# Nanobody recognition of a copper amine oxidase-like N-terminal domain

Exposed β-strands pose an awkward chemical problem: they offer backbone groups that need precisely aligned partners, among side chains that mix hydrophobic and charged character. A binder has to cover the greasy patches without stranding polar groups away from water. Here a nanobody meets such a site on a copper amine oxidase-like N-terminal domain-containing protein from Aquificales, possibly a single domain of the full protein.

Target sequence: MPIKEFGKILNWKLLLLSLFSATALQFYVAVKQKVPFQIEVPIEGIPKGYTVFPEKAIIFGKLSEKLYRQEVLNCFKATVKWEKGKRYLHVEVKVSIPSPFVEIEGVHPQAVQVRPTPF

Starting nanobody: QVQLVESGGGPVEAGGSLRLSCAASGRTSSISSMAWFRQAPGKEREFLSVLLLEVNYTSIADSVKGRFTMSRDPAKITVYLQMNGLKPEDTAVYYCAADTNPSSPFESLGGGDADWGQGTQVTVSS

Predicted structure:
């Protein structure tokens, strides 16, 4: 194997190692640098003929600073699993952000009262 | 429109303690969060802590975690910053901010459209 070809192979391996190291550092920073957040969202999963009180929930926790965008609001949903005959339903959080980049501390309220829609 | 008045600053010896207060007035029912920041001469404004009022959730910046604690008066919209183990590096103007945005991933930390107090000077001598 010519010495020139061996040096080209080493240069590409060193380039790939440098790209991996830079990518790993950016990933580490994105996971470790989180800021507090809260997001008010409507509660979903309620069939026609019913409402819940309250109608909105606050999801709160910490979120990666590097993932801050206005569209982050679209990544959080508060839902209920409908159970016929129950007066109260638990609020569930659905997040489409990968788990290392977000830490959910909670949702408020944790449960909502089911009410029939007037008229 | 929210008006904020900071108090409790002043000179203190290294290793000492101070408690800052921030009293809110005006349209206080619309406040979603309150925060503490500081700015040393020639430096950018630094986030210290935030309180999310509705859920009573507090977060403290890593740079002061263990020395600074944020709290509130349950009877009124007043927040406190307890500062212990003060160092000369803590010398700055300390600001209180209030944010009315109920969905605020970064705004309470960035101080964008928040209402700000006038600031209170903290000077830590060697």
């Amino acid at each position: 194997m010519p010495i020139k070809e061996f040096g080209k192979i080493l240069n590409w391996k060193l380039l790939l190692l440098s790209l991996f190291s830079a990518t790993a550092l950016q990933f580490y920073v994105a996971v470790k640098q989180k800021v507090p957040f809260q997001i008010e969202v409507p509660i979903e999963g309620i069939p026609k003929g019913y409402t819940v009180f309250p109608e909105k929930a606050i999801i709160f926790g910490k979120l990666s600073e590097k993932l801050y965008r206005q569209e982050v609001l679209n990544c959080f949903k508060a839902t209920v699993k409908w159970e016929k005959g129950k007066r109260y339903l638990h609020v569930e959080v659905k997040v489409s952000i990968p788990s290392p980049f977000v830490e959910i501390e909670g949702v408020h309220p944790q449960a909502v009262q089911v009410r029939p829609t007037p008229f | 429109q929210v008006q904020l008045v900071e108090s409790g600053g002043g000179p203190v010896e290294a290793g000492g303690s101070l408690r800052l207060s921030c009293a809110a007035s005006g349209r206080t029912s619309s406040i979603s969060s309150m925060a503490w920041f500081r700015q040393a001469p020639g430096k950018e404004r630094e986030f210290l802590s935030v309180l999310l009022l509705e859920v009573n959730y507090t977060s403290i910046a890593d740079s002061v975690k263990g020395r600074f604690t944020m709290s509130r008066d349950p009877a009124k919209i007043t927040v406190y910053l307890q500062m212990n183990g003060l160092k000369p590096e803590d010398t700055a103007v300390y600001y209180c901010a209030a944010d009315t945005n109920p969905s605020s991933p970064f705004e309470s930390l960035g101080g964008g459209d928040a209402d700000w107090g006038q600031g209170t000077q903290v000077t830590v001598s060697s």

All structures and binding effects here are computed predictions, and none comes from experiment. Numbering is sequential along each chain and follows no antibody scheme. Mutations are always in the nanobody, and each variant is built on and compared with the incumbent, the best design so far.

## 1. L52→G + S59→D

In CDR2, L52 rests against target Q38, and S59 against target P36. Changing both is predicted to weaken binding greatly, and no reliable pose emerges. Glycine may leave a cavity, and aspartate may be costly to bury beside proline, but the two effects cannot be separated.

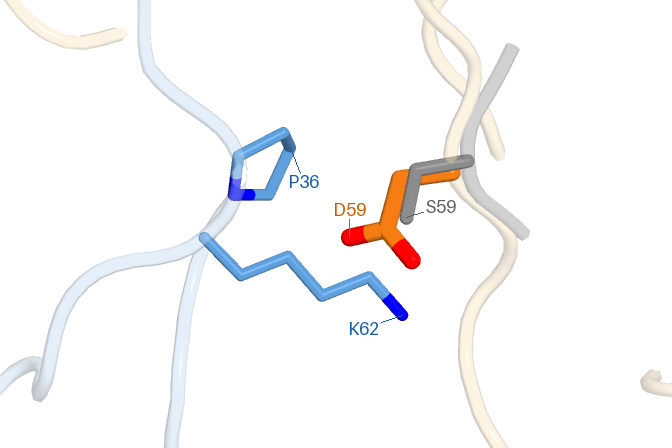
S59→D is laid onto the earlier pose near target P36 and K62, with the old side chain gray, the new one orange and target residues blue. Throughout, dashed lines are the polar contacts of just the one model drawn; some don't hold up in repeat predictions, and the text doesn't count them.

## 2. Y57→T

Y57 of CDR2 lies against target F60 and E105. With threonine, the nanobody is predicted to bind far worse, and its placement becomes uncertain. A short, β-branched side chain may be a poor fit against F60.

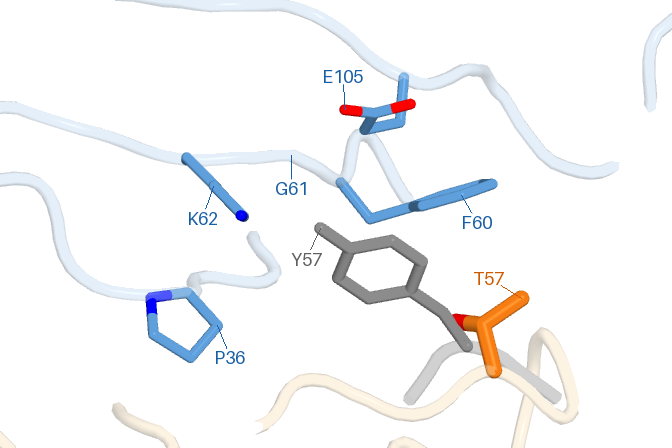
Y57→T is overlaid on the earlier pose near target F60, K62 and E105.

## 3. V55→P + S104→V

V55 in CDR2 nestles among target I58, F60 and H108, while S104 in CDR3 forms a backbone-to-backbone hydrogen bond with target Q38. This variant is predicted to bind much worse and has no dependable pose. Proline could distort CDR2, or valine could crowd the backbone pairing.

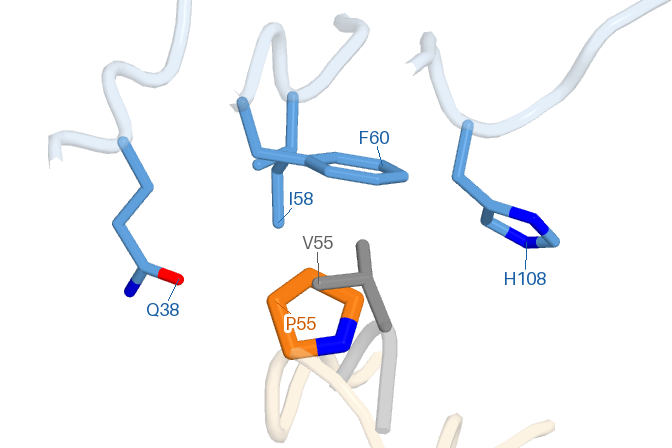
V55→P is shown with target Q38, I58, F60 and H108.

## 4. L109→G

L109 of CDR3 covers part of target P36. Glycine here is predicted to weaken binding, leaving the docking uncertain. Removing the side chain probably sacrifices hydrophobic contact and loosens the loop.

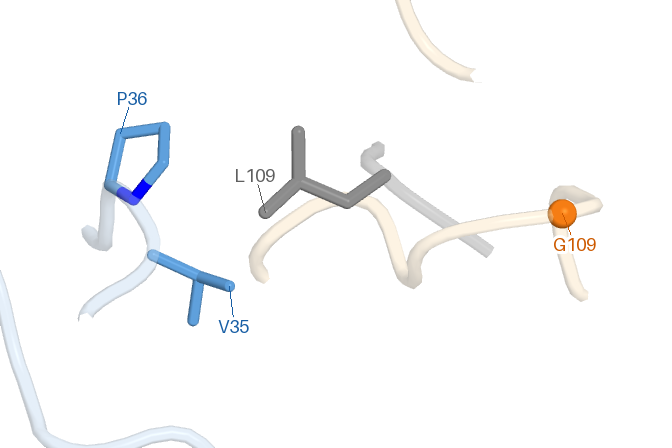
L109→G is placed on the earlier pose beside target V35 and P36.

## 5. P102→Q + F106→H

Within CDR3, P102 touches target E40, and F106 leans on target L63 and Y68. The pair is predicted to bind worse, with no trustworthy pose to inspect. Losing proline's rigidity or putting a more polar ring on a hydrophobic patch could each be responsible.

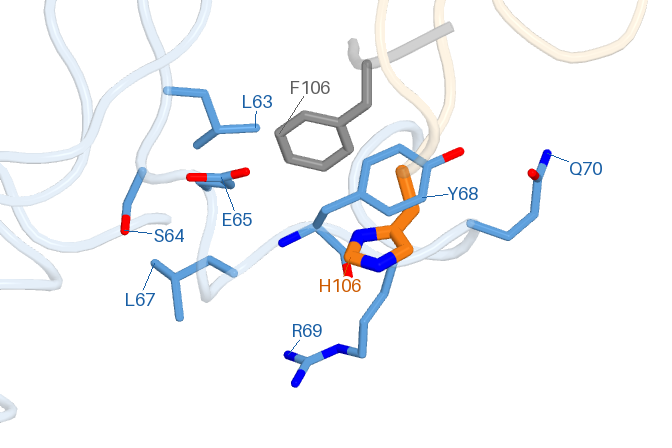
F106→H is overlaid on the earlier pose near target L63, E65 and Y68.

## 6. S104→I + F106→L

These mutations replace the serine paired with target Q38 and the ring on target L63 and Y68. Predicted binding weakens sharply, and the complex cannot be modelled with confidence. As in variant 3, a β-branched residue may crowd position 104, although the loss of the ring at 106 could matter as much.

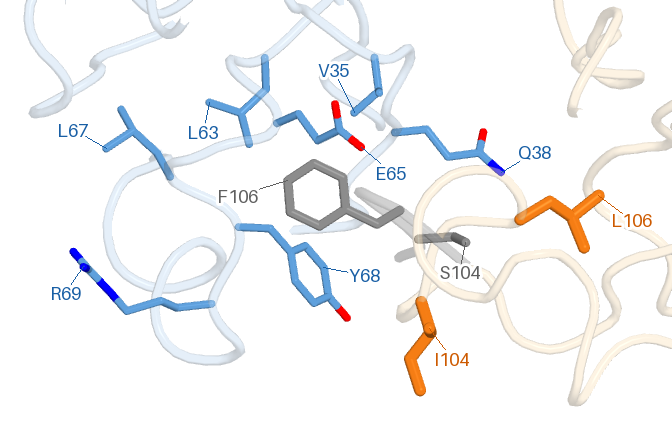
F106→L and S104→I are laid onto the earlier pose near target Q38, L63 and Y68.

## 7. P105→F + E107→S

In CDR3, P105 sits on target Y68, which E107 only grazes. The variant is predicted to bind better and becomes the incumbent, carrying both mutations forward.

F105 reaches target F37, L63, Y68, V72 and L73, while S107 brushes target V35 and E65. The nanobody's F106 also gains a backbone hydrogen bond with target P36. Filling a hydrophobic patch is a plausible explanation, but removing a negative charge near target E65 may contribute, and neither mutation is tested alone.

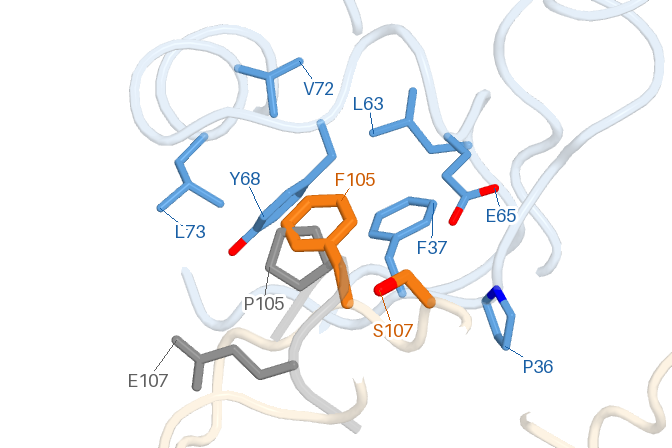
P105→F and E107→S are shown with target F37, L63, E65, Y68, V72 and L73.

## 8. S107→R

S107 makes only glancing contact with target V35 and E65. Arginine is predicted to leave binding about the same, so serine stays. R107 settles against V35 without forming a salt bridge to E65, suggesting a peripheral position where extra reach adds little.

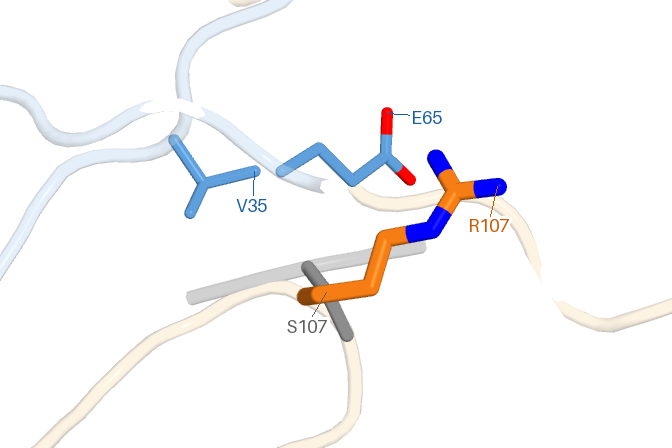
S107→R is shown beside target V35 and E65.

## 9. Y57→M

Y57 still contacts target F60 and E105 in the incumbent. Methionine is predicted to weaken binding severely, and no convincing pose is found. Hydrophobicity alone seems insufficient here, perhaps because a flexible chain cannot reproduce a flat, polar-tipped group.

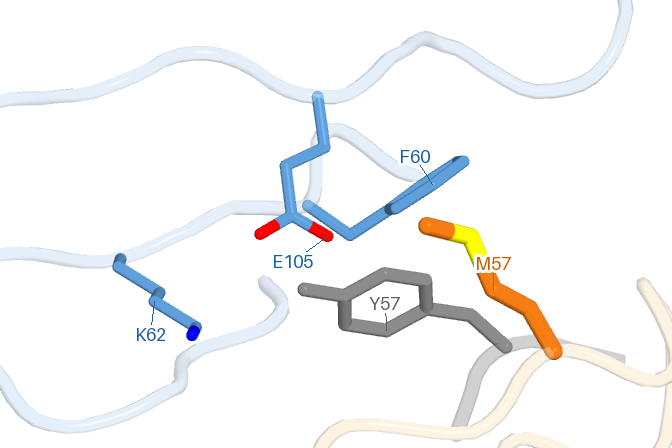
Y57→M is shown with target F60, K62 and E105.

## 10. Y57→N

Asparagine now replaces the same tyrosine on target F60 and E105. The variant is predicted to bind about as well as the incumbent, which keeps Y57.

N57 retains the F60 contact and gives up E105, so neither the ring nor the E105 contact appears essential. A planar, polar amide may mimic tyrosine better than threonine or methionine does, though the contacts do not establish this.

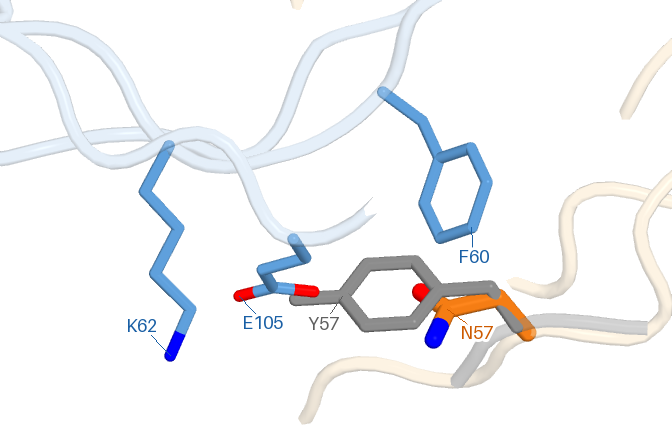
Y57→N is shown with target F60, K62 and E105.

## 11. P102→R + S103→G

P102 touches target E40, while its CDR3 neighbor S103 rests on target I39 and hydrogen-bonds to the E40 backbone. Together the mutations are predicted to weaken binding.

R102 gains a salt bridge and a backbone hydrogen bond with E40. However, G103 loses both serine contacts and merely skims target L73, and the nanobody's F106 stops packing against target P36. The lost serine contacts and a floppier loop may outweigh the new ion pair.

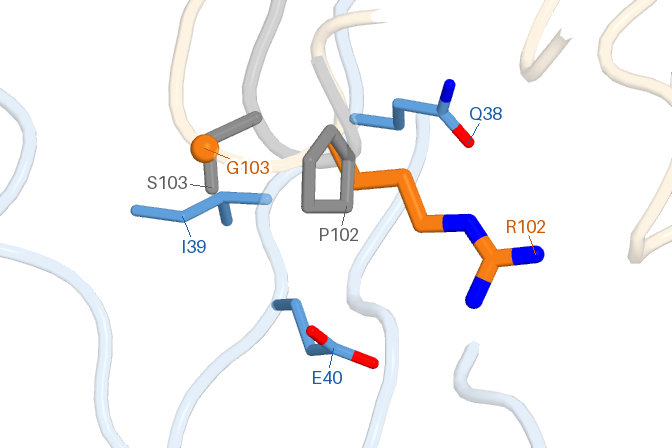
P102→R and S103→G are shown along target Q38, I39 and E40.

## 12. Y57→S + S103→E

Y57 lies on target F60 and E105, and S103 engages target I39 and the E40 backbone. The nanobody is predicted to bind far worse with these changes, and its pose is unresolved. Serine may cover F60 poorly, while glutamate brings a like charge toward E40, so either could be the cause.

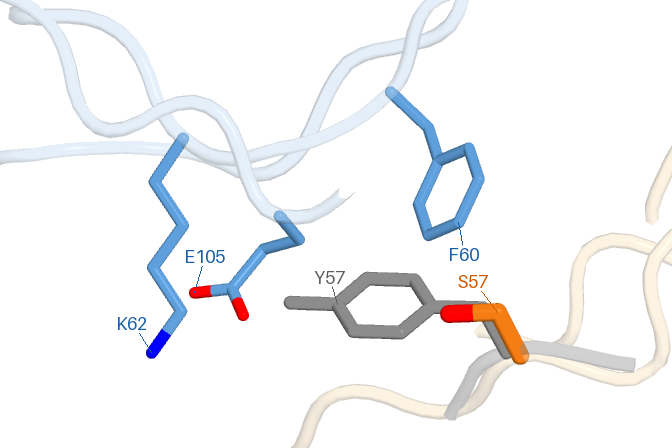
Y57→S is overlaid on the earlier pose near target F60, K62 and E105.

## 13. E54→K

E54 of CDR2 lies against target I58 and H108. Reversing its charge is predicted to strengthen binding, and K54 joins the incumbent.

Lysine keeps the I58 contact but not H108, and the nanobody's F105 now touches target V35 and E65. A positive charge may suit the neighborhood of target E40, but no salt bridge appears, and the contacts do not clearly explain the gain.

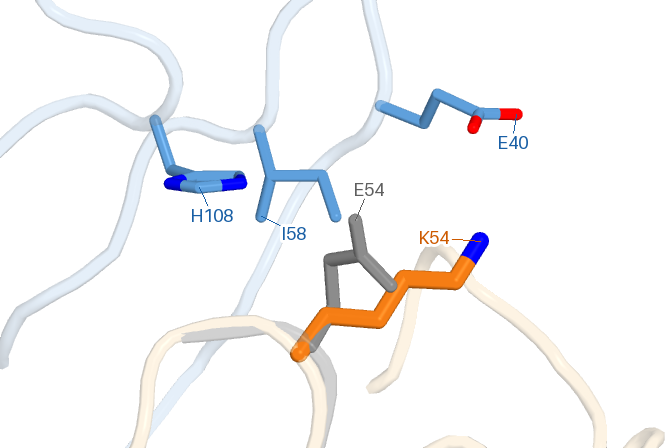
E54→K is shown with target E40, I58 and H108.

## 14. S104→G + S108→D

In the incumbent's CDR3, S104 hydrogen-bonds to target Q38 and S108 to target E65, each through both backbone and side chain. This variant is predicted to bind worse.

G104 keeps only the backbone pairing, and D108 has no lasting target contact. The nanobody's S32 loses its hydrogen bond to Q38, and its F105 shifts from target V35 and E65 toward L73. The likely costs are a thinner hydrogen-bond network and repulsion between D108 and E65, in unknown proportions.

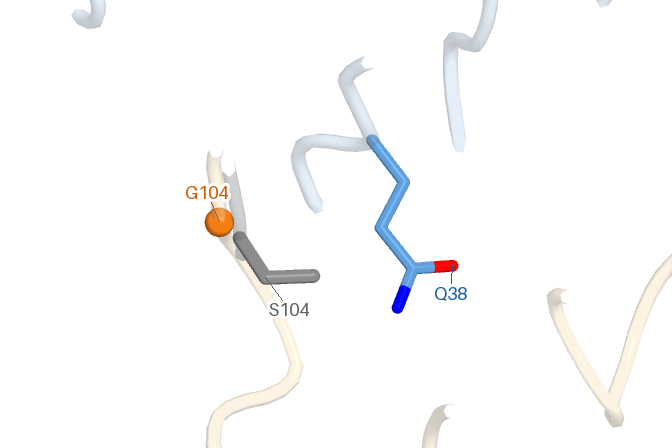
S104→G is shown beside target Q38.

## 15. L52→F

L52 now contacts target Q38 and F60. With phenylalanine, the nanobody is predicted to bind better, and the mutation is kept. F52 spans target P36, F37 and Q38, giving up F60, while the nanobody's F106 loses its packing on P36. The broader ring probably covers this strand more fully than leucine can.

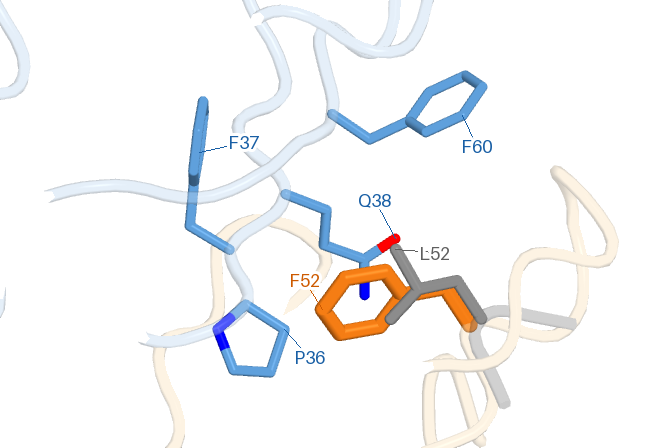
L52→F is shown with target P36, F37, Q38 and F60.

## What the target wants

The best design overall carries L52→F + E54→K + P105→F + E107→S. It is predicted to bind far better than the starting nanobody, with moderate confidence in the modelled interface.

Final nanobody: QVQLVESGGGPVEAGGSLRLSCAASGRTSSISSMAWFRQAPGKEREFLSVLFLKVNYTSIADSVKGRFTMSRDPAKITVYLQMNGLKPEDTAVYYCAADTNPSSFFSSLGGGDADWGQGTQVTVSS

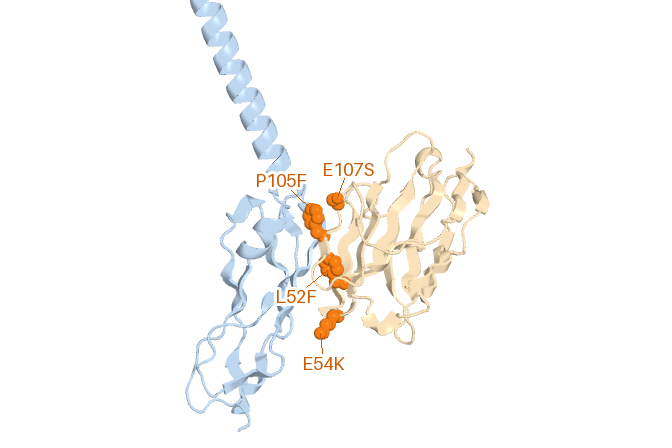
The final complex is shown with the target pale blue, the nanobody pale orange and the side chains changed from the start as orange spheres.

The predictions favor hydrophobic cover around precise hydrogen bonding to the target strand from V35 to E40. Nanobody F47, V50, F52 and S59 surround target P36. V55 meets target I58, F60 and H108, and F105 lies on target V35 and Y68. Lysine is preferred to glutamate at nanobody position 54, while position 57 accepts tyrosine or asparagine, and position 107 serine or arginine.

Small hydroxyl side chains appear to suit the polar contacts: nanobody S103 bonds to the target E40 backbone, S32 and S104 to target Q38, and S108 to target E65. The backbones of S104 and F106 pair with target Q38 and P36, respectively.

The predictions disfavor threonine or methionine at nanobody position 57 and glycine at 109. Evidence from paired mutations also cautions against glycine at 52, 103 or 104, proline at 55, β-branching at 104, replacing P102 or F106, and acids at 59, 103 or 108, although none of those changes is tested alone.